# Fitting a nanobody loop to the strands of MazF2

A binding site built largely from beta strands poses a double chemical problem: its backbone needs hydrogen-bond partners, while the oily and charged side chains around it need suitable neighbors. Here the target is the bacterial mRNA interferase MazF2, and the binder is a nanobody. All structures and binding outcomes below come from computational prediction, and none has been measured experimentally.

Target sequence: MTSKSFLIIQANEFNRSKINTVIVAVITSNLALASAPGNVHLGSRSSGLPKESVVNISQLITIDRRFLTERIRPIEPQKMKEVEAGIRLVLAL

Starting nanobody: QVQLQESGGGSVQAGGSLTLSCAASGYTPSTKQWGWFRQAPGKENEGVAAIDRKTGTATYADSVKGRFTISRDNAKDTVYLRMNSLKPEDTAIYYCASFDPPDERYIFSIYWGQGTQVTVSS

Backbone model:
Amino acid sequence: MTSKSFLIIQANEFNRSKINTVIVAVITSNLALASAPGNVHLGSRSSGLPKESVVNISQLITIDRRFLTERIRPIEPQKMKEVEAGIRLVLAL
Amino acid sequence: QVQLQESGGGSVQAGGSLTLSCAASGYTPSTKQWGWFRQAPGKENEGVAAIDRKTGTATYADSVKGRFTISRDNAKDTVYLRMNSLKPEDTAIYYCASFDPPDERYIFSIYWGQGTQVTVSS
Repeated sequence: MTSKSFLIIQANEFNRSKINTVIVAVITSNLALASAPGNVHLGSRSSGLPKESVVNISQLITIDRRFLTERIRPIEPQKMKEVEAGIRLVLAL
Repeated sequence: QVQLQESGGGSVQAGGSLTLSCAASGYTPSTKQWGWFRQAPGKENEGVAAIDRKTGTATYADSVKGRFTISRDNAKDTVYLRMNSLKPEDTAIYYCASFDPPDERYIFSIYWGQGTQVTVSS
């Protein structure tokens, strides 16, 4: 059994289309990464994940949408603002 | 947390039939789609069939239309894939998965198991 967690950063206009892929940010329990520029800490209760975690903004990847097996909950709006800022930083936007 | 168990794989001669089962343990919301995907040696994963648990609407890959039937038994939290007129090209590891559609700004988890082997000999 393998388990990984992700934040959906792809807009719903694309999620509702016939595209077979989805763009996500990797979530890791390696808390040392919380100090990396742009990364965002998630508490376990607010995220619904079993451990404190970090949204790793340097790992934005494309995956097949059929691998999305369990929707947990929406990220808190304030944390999403931090994620958006991190994405702009990492991608020089 | 949902756990899915595949069963029913095996070896069969071309033209034969098999039925795969996928049983859930734990809570499964009625809005989830369930389905099967497969991976043959040296090929990318291929979606095979999916069923909307609430409406019963089924979709199929073109390669299996008319030969495979997906069905559900919501009382047992089980989904079946009846495979008829099997061809050697159907040889693959078949994975059952419960899918949630992507939703912006949501946290998701990915789980997958070992699958069940289907081998079709000529």

Numbering is sequential along each chain, without an antibody numbering scheme. The nanobody's CDR3 loop pairs with target backbone around Lys4 to Ile8 and Leu68 to Ile75. Mutations are always in the binder and lie in CDR3 unless noted. Each variant is built on, and compared with, the best design so far, called the incumbent.

## 1. What does P102T+Y111R do?

The pair is predicted to destabilize the complex severely. In the incumbent, Pro102 rests against target Asn15, Val22, Arg65 and Leu68, while Tyr111 hydrogen-bonds to target Glu70. The variant has no reliable modelled pose, and either mutation could be responsible.

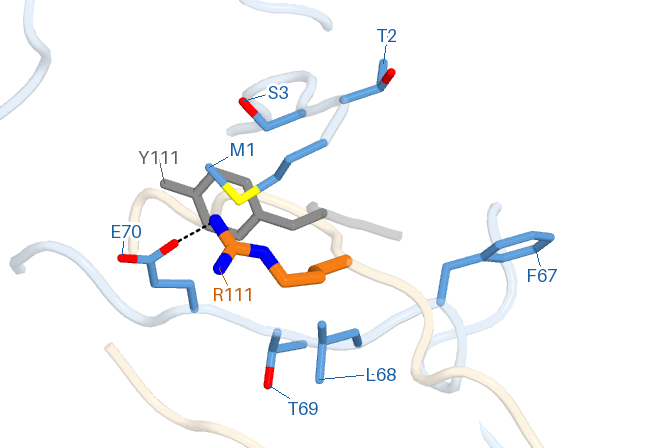
Y111R near target Ser3, Thr69 and Glu70, with the old side chain gray, the new one orange and target residues blue, as in all close-ups. These views use one predicted model apiece and draw its polar contacts as dashes; the text counts only contacts that most of the models share.

## 2. How does D100Y+F108G fare?

Predicted binding is much weaker. Binder Asp100 hydrogen-bonds to the backbone of target Leu68 and Arg71, and Phe108 lies against target Ile8, Leu68, Glu70 and Arg71. With bulk added at one position and stripped from the other, no convincing pose emerges.

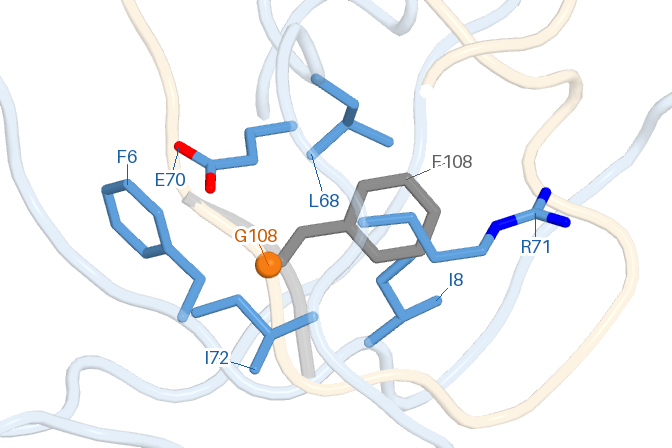
F108G among target Ile8, Leu68, Glu70 and Arg71.

## 3. Does F99Y make a difference?

It is predicted to be harmless, without displacing the incumbent. Either ring leans on target Arg66, and the added hydroxyl finds no target partner.

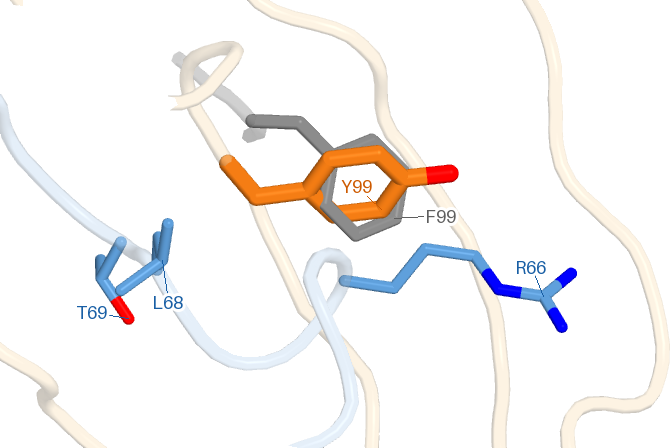
F99Y beside target Arg66.

## 4. What about D100Y alone?

The predicted effect is negative. The variant cannot be placed with confidence, even with binder Phe108 intact. Tyrosine may be too bulky for the spot that Asp100 occupies beside target Leu68 and Arg71.

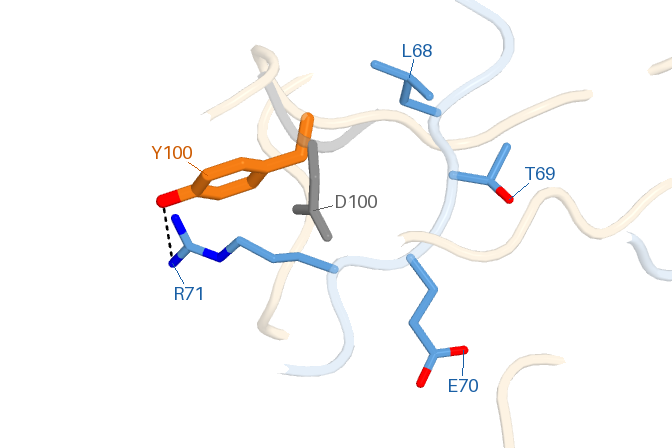
D100Y near target Leu68 and Arg71.

## 5. What follows from I110S?

This mutation is predicted to boost binding, and the variant becomes the incumbent. Binder Ile110 touches target Phe6 and Phe67. Serine gives up Phe6, keeps the backbone pairing with target Lys4 and adds a hydrogen bond to the backbone of Phe67. The binder's framework Trp112 also reaches Phe67, although Ser109 loses its bond to target Ser5. Despite the aromatic neighbors, a small side chain that satisfies a backbone polar group seems to fit better here.

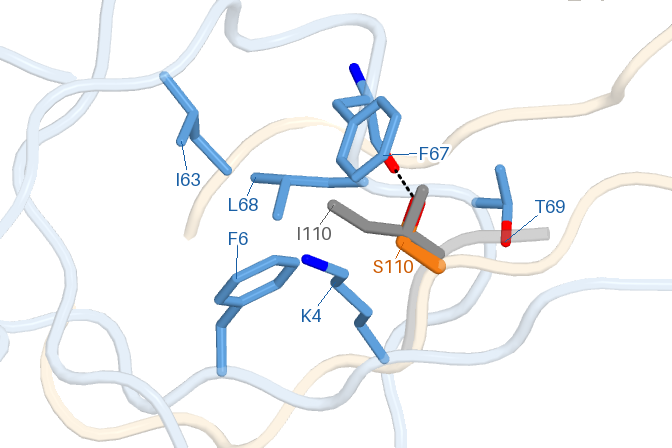
I110S with target Lys4, Phe6 and Phe67.

## 6. Where does F108A lead?

It is predicted to diminish binding sharply, leaving no dependable pose. Alanine can still form backbone hydrogen bonds, so the likely cause is the missing ring, which covers target Ile8 and Leu68 and meets Glu70 and Arg71.

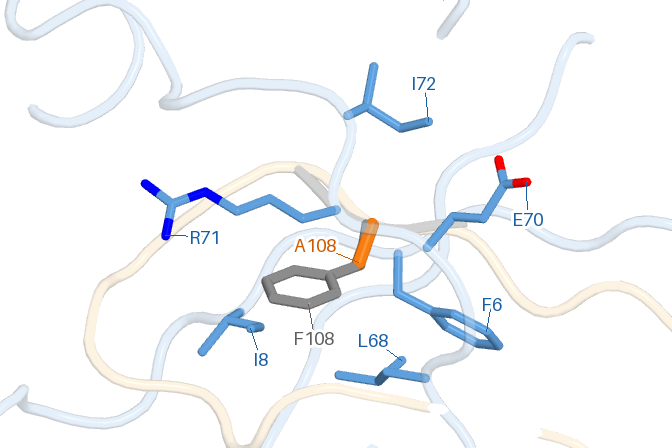
F108A facing target Ile8, Leu68, Glu70 and Arg71.

## 7. How does F99L+R105Y compare?

Predicted binding is weaker. Binder Leu99 still meets target Arg66. Tyr105 retains the backbone bonds to target Ile8 and Ile75 and the contact with Met80, but loses arginine's salt bridge to Glu84. That lost charge pair is a plausible cause, though neither mutation is tested alone.

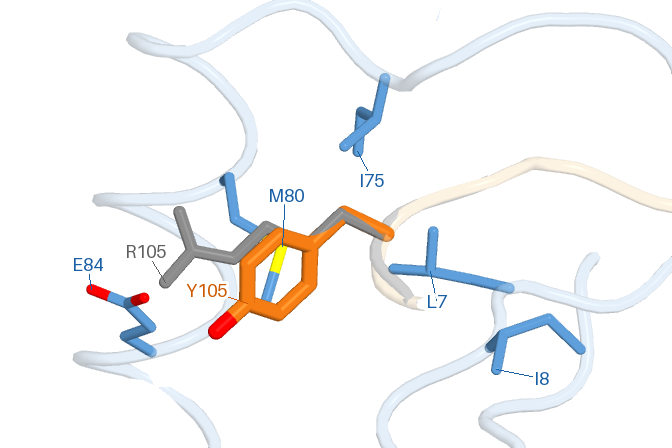
R105Y near target Met80 and Glu84.

## 8. What happens with D100P?

Predicted binding is about the same, so the incumbent stays. Proline lacks both a carboxylate and a backbone NH. It gives up the hydrogen bonds to target Leu68 and Arg71 and instead nestles against Thr69, Glu70 and Arg71. Binder Ser98 and Tyr106 gain hydrogen bonds while Pro102 loses some packing, so the changes may cancel out.

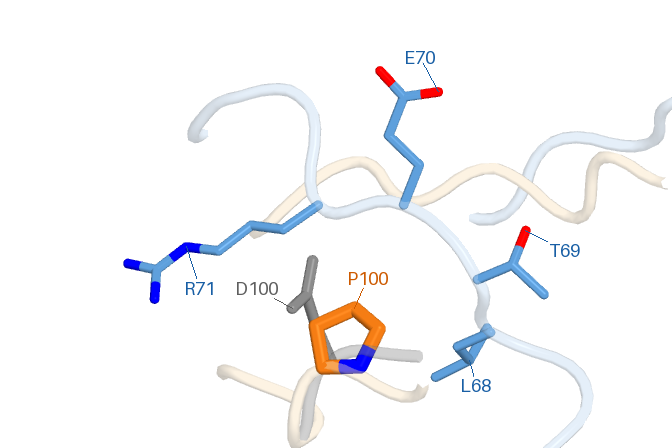
D100P alongside target Thr69, Glu70 and Arg71.

## 9. What is the effect of Y106T+I107L?

The pair is predicted to be very harmful, and the pose becomes uncertain. Binder Tyr106 lies over target Arg71, Arg73 and Pro74, while Ile107 fits among target Ile27, Ser47, Leu49, Ile72 and Ile75. Both mutations reshape the middle of the paired segment, and their effects cannot be separated.

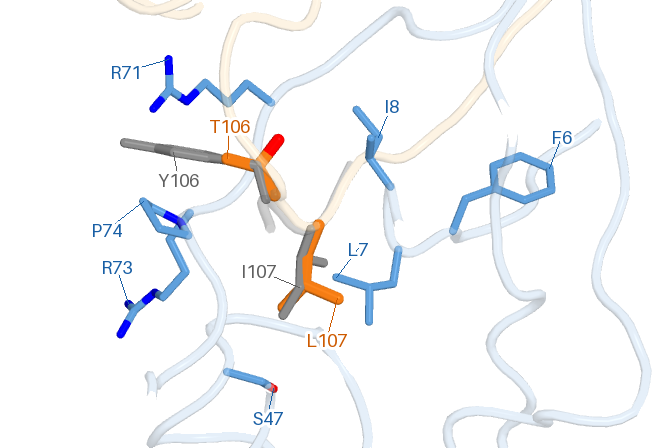
Y106T+I107L with target Ser47, Arg71, Arg73 and Pro74.

## 10. And F99I+D100P?

Together they are predicted to stabilize the complex, and both pass into the new incumbent. Binder Ile99 keeps the contact with target Arg66, while Pro100 and Ala97 touch target Thr69. Binder Ser109 regains its bond to target Ser5, but Pro102 loses some packing. Since D100P alone is neutral, Ile99 appears to matter, by itself or with proline. A branched residue beside a rigid one might steady the loop, but the contacts offer no clear explanation.

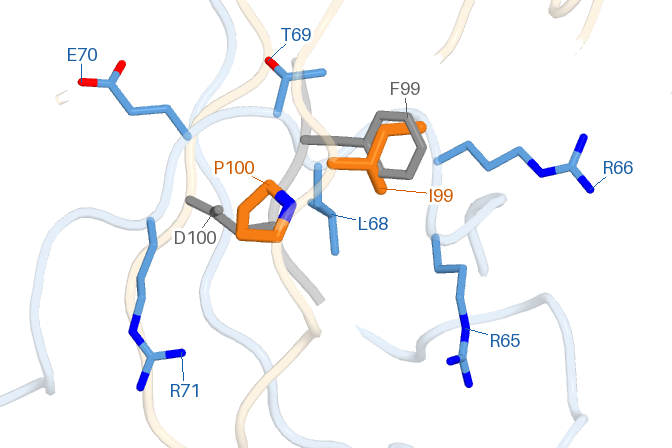
F99I+D100P near target Arg66 and Thr69.

## 11. What does A50P+S98N bring?

It is predicted to diminish binding. In CDR2, Ala50 touches target Arg66, a contact that proline does not maintain. Binder Asn98, like the serine before it, only grazes the target. Binder Phe37 and Ala97 lose their contacts with target Phe67 and Thr69, respectively, suggesting a shift that either mutation could cause.

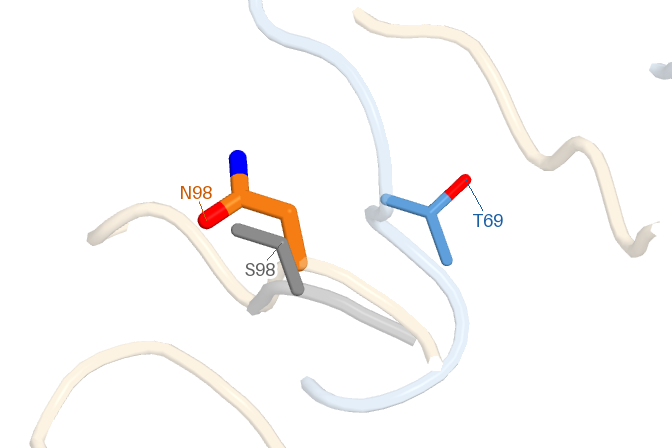
S98N beside target Thr69.

## 12. How does I107S turn out?

The predicted effect is strongly negative, with no trustworthy pose. Binder Ile107 fills a mostly hydrophobic pocket that includes target Ile27, Leu49, Ile72 and Ile75. Small, polar serine probably leaves that space unfilled.

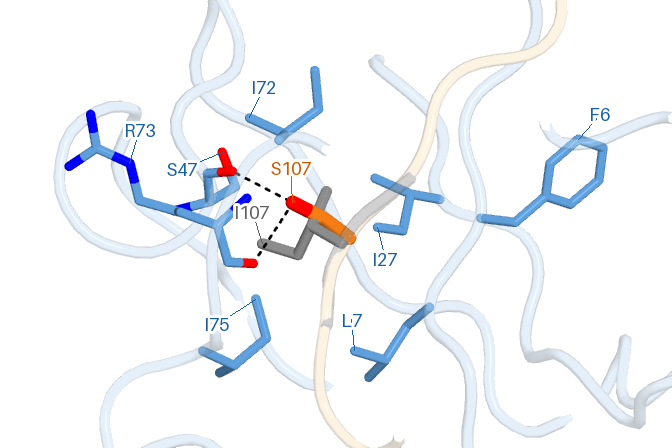
I107S among target Ile27, Ile72 and Ile75.

## 13. What changes with S109R?

Predicted binding hardly moves, and the incumbent keeps Ser109. Arginine preserves the backbone pairing with target Thr69 and Glu70. It trades serine's hydrogen bond to target Ser5 for a salt bridge to Glu70 and packing against Ser5, Leu49 and Ile72. More contacts need not mean a net gain.

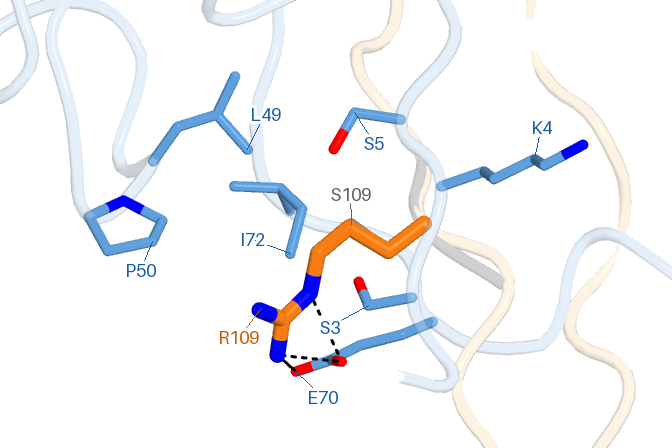
S109R with target Ser5, Leu49, Glu70 and Ile72.

## 14. What about S109H?

Predicted binding is far weaker. Yet histidine keeps the hydrogen bond to target Ser5 and the backbone pairing, and adds packing on target Glu70 and Ile72. The contacts do not account for the drop, and size alone is an unlikely cause because arginine is tolerated.

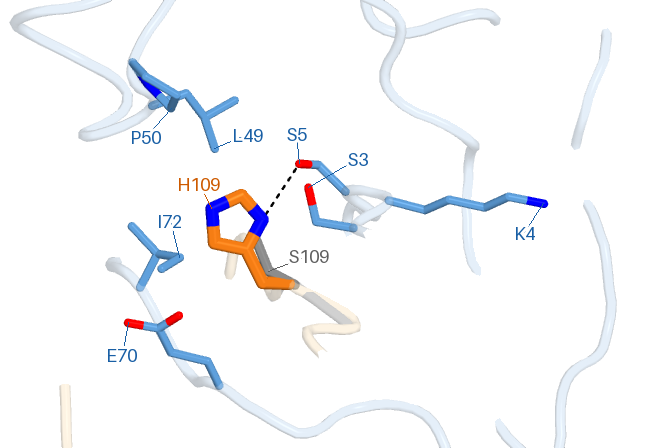
S109H with target Ser5, Glu70 and Ile72.

## 15. What does F108L do?

It is predicted to be harmful. Leucine reaches the same target residues as phenylalanine, but binder Asp103 loses its hydrogen bond to target Asn12 and its packing on Arg71. The smaller side chain may fill the site less well and let the nearby loop shift.

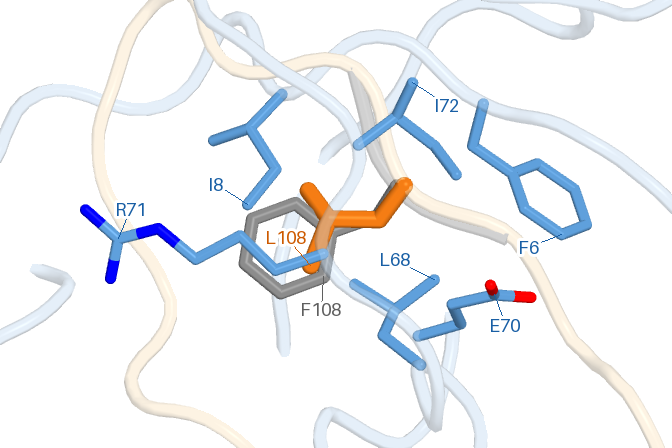
F108L against target Ile8, Leu68, Glu70 and Arg71.

## 16. How does A97V+F108H fare?

The pair is predicted to destabilize the complex greatly. Binder Val97 still touches target Thr69 and His108 keeps phenylalanine's neighbors, while Asp103 and Trp112 lose some packing. A polar ring against target Ile8 and Leu68 is a reasonable suspect, but valine may contribute too.

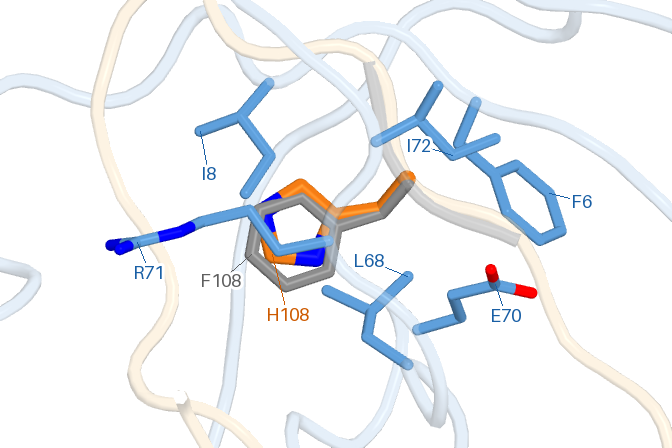
F108H near target Ile8 and Leu68.

## 17. What is the effect of Y111K?

The predicted effect is positive, and Lys111 joins the incumbent. The backbone hydrogen bond to target Thr69 remains, while tyrosine's packing on target Glu70 gives way to a salt bridge. Charge pairing probably explains the gain. Arginine here in the first variant comes with P102T and an earlier incumbent, so it does not test this idea cleanly.

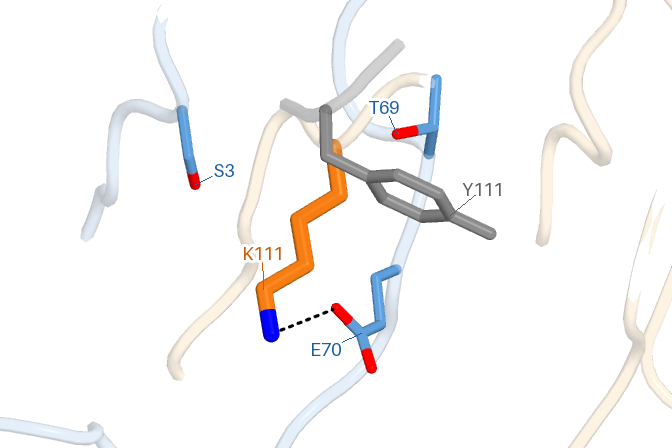
Y111K beside target Thr69 and Glu70.

## 18. Does Y106V make a difference?

It is predicted to be harmless but no better, so Tyr106 stays. Valine loses a hydrogen bond to target Arg71, yet keeps the backbone pairing with Ile8 and still touches Arg71, Arg73 and Pro74. An aromatic ring appears dispensable here.

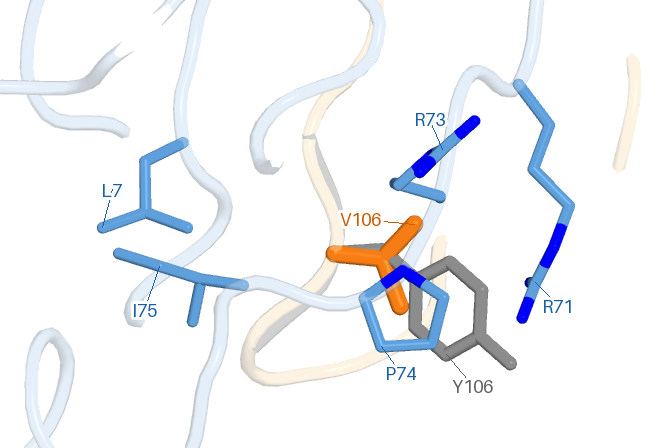
Y106V with target Arg71, Arg73 and Pro74.

## 19. Where does I99L+S110V lead?

Predicted binding is much weaker. Binder Leu99 still contacts target Arg66. Val110 packs against target Phe6 and Phe67, as isoleucine does in the starting design, and loses serine's hydrogen bonds to Ser3 and the Phe67 backbone. This fits a preference for serine, although leucine at 99 may share the blame.

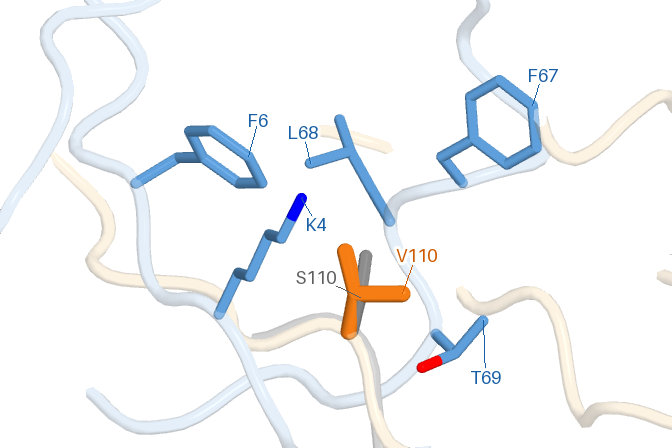
S110V near target Lys4, Phe6 and Phe67.

## What MazF2 wants from a binder

The best design overall carries F99I+D100P+I110S+Y111K. Its modelled interface is confident, and its predicted binding is much stronger than that of the starting nanobody.

Final nanobody: QVQLQESGGGSVQAGGSLTLSCAASGYTPSTKQWGWFRQAPGKENEGVAAIDRKTGTATYADSVKGRFTISRDNAKDTVYLRMNSLKPEDTAIYYCASIPPPDERYIFSSKWGQGTQVTVSS

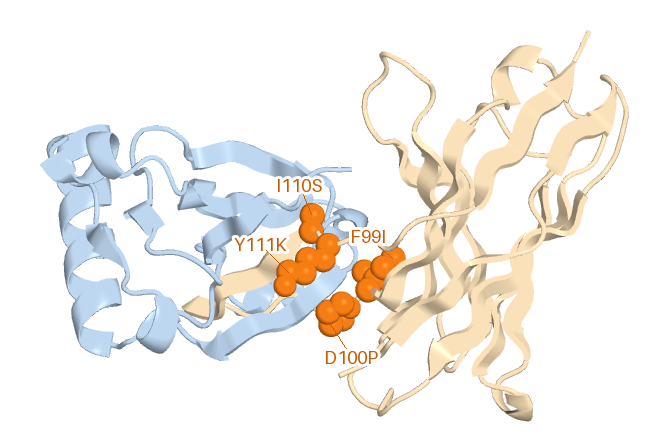
The whole final complex, with the target pale blue, the binder pale orange and side chains that differ from the start shown as orange spheres.

The predictions favor a CDR3 that pairs its backbone with the target's strands through binder positions 105 to 110, anchored by two hydrophobic side chains. Ile107 fills the pocket around target Ile27 and Ile72, and Phe108 covers target Ile8 and Leu68. Serine at 107 and alanine or even leucine at 108 are predicted to cost binding.

Around those anchors, the predictions favor specific polar partners: binder Ser110 for the backbone of target Phe67, Lys111 for target Glu70 and, less certainly, Arg105 for target Glu84. They also favor binder Ile99 together with Pro100, against target Arg66 and Thr69.

Binder position 106 accepts tyrosine or valine, and 109 accepts serine or arginine. The predictions argue against tyrosine at 100 and histidine at 109, and against judging a mutation only by the contacts it adds.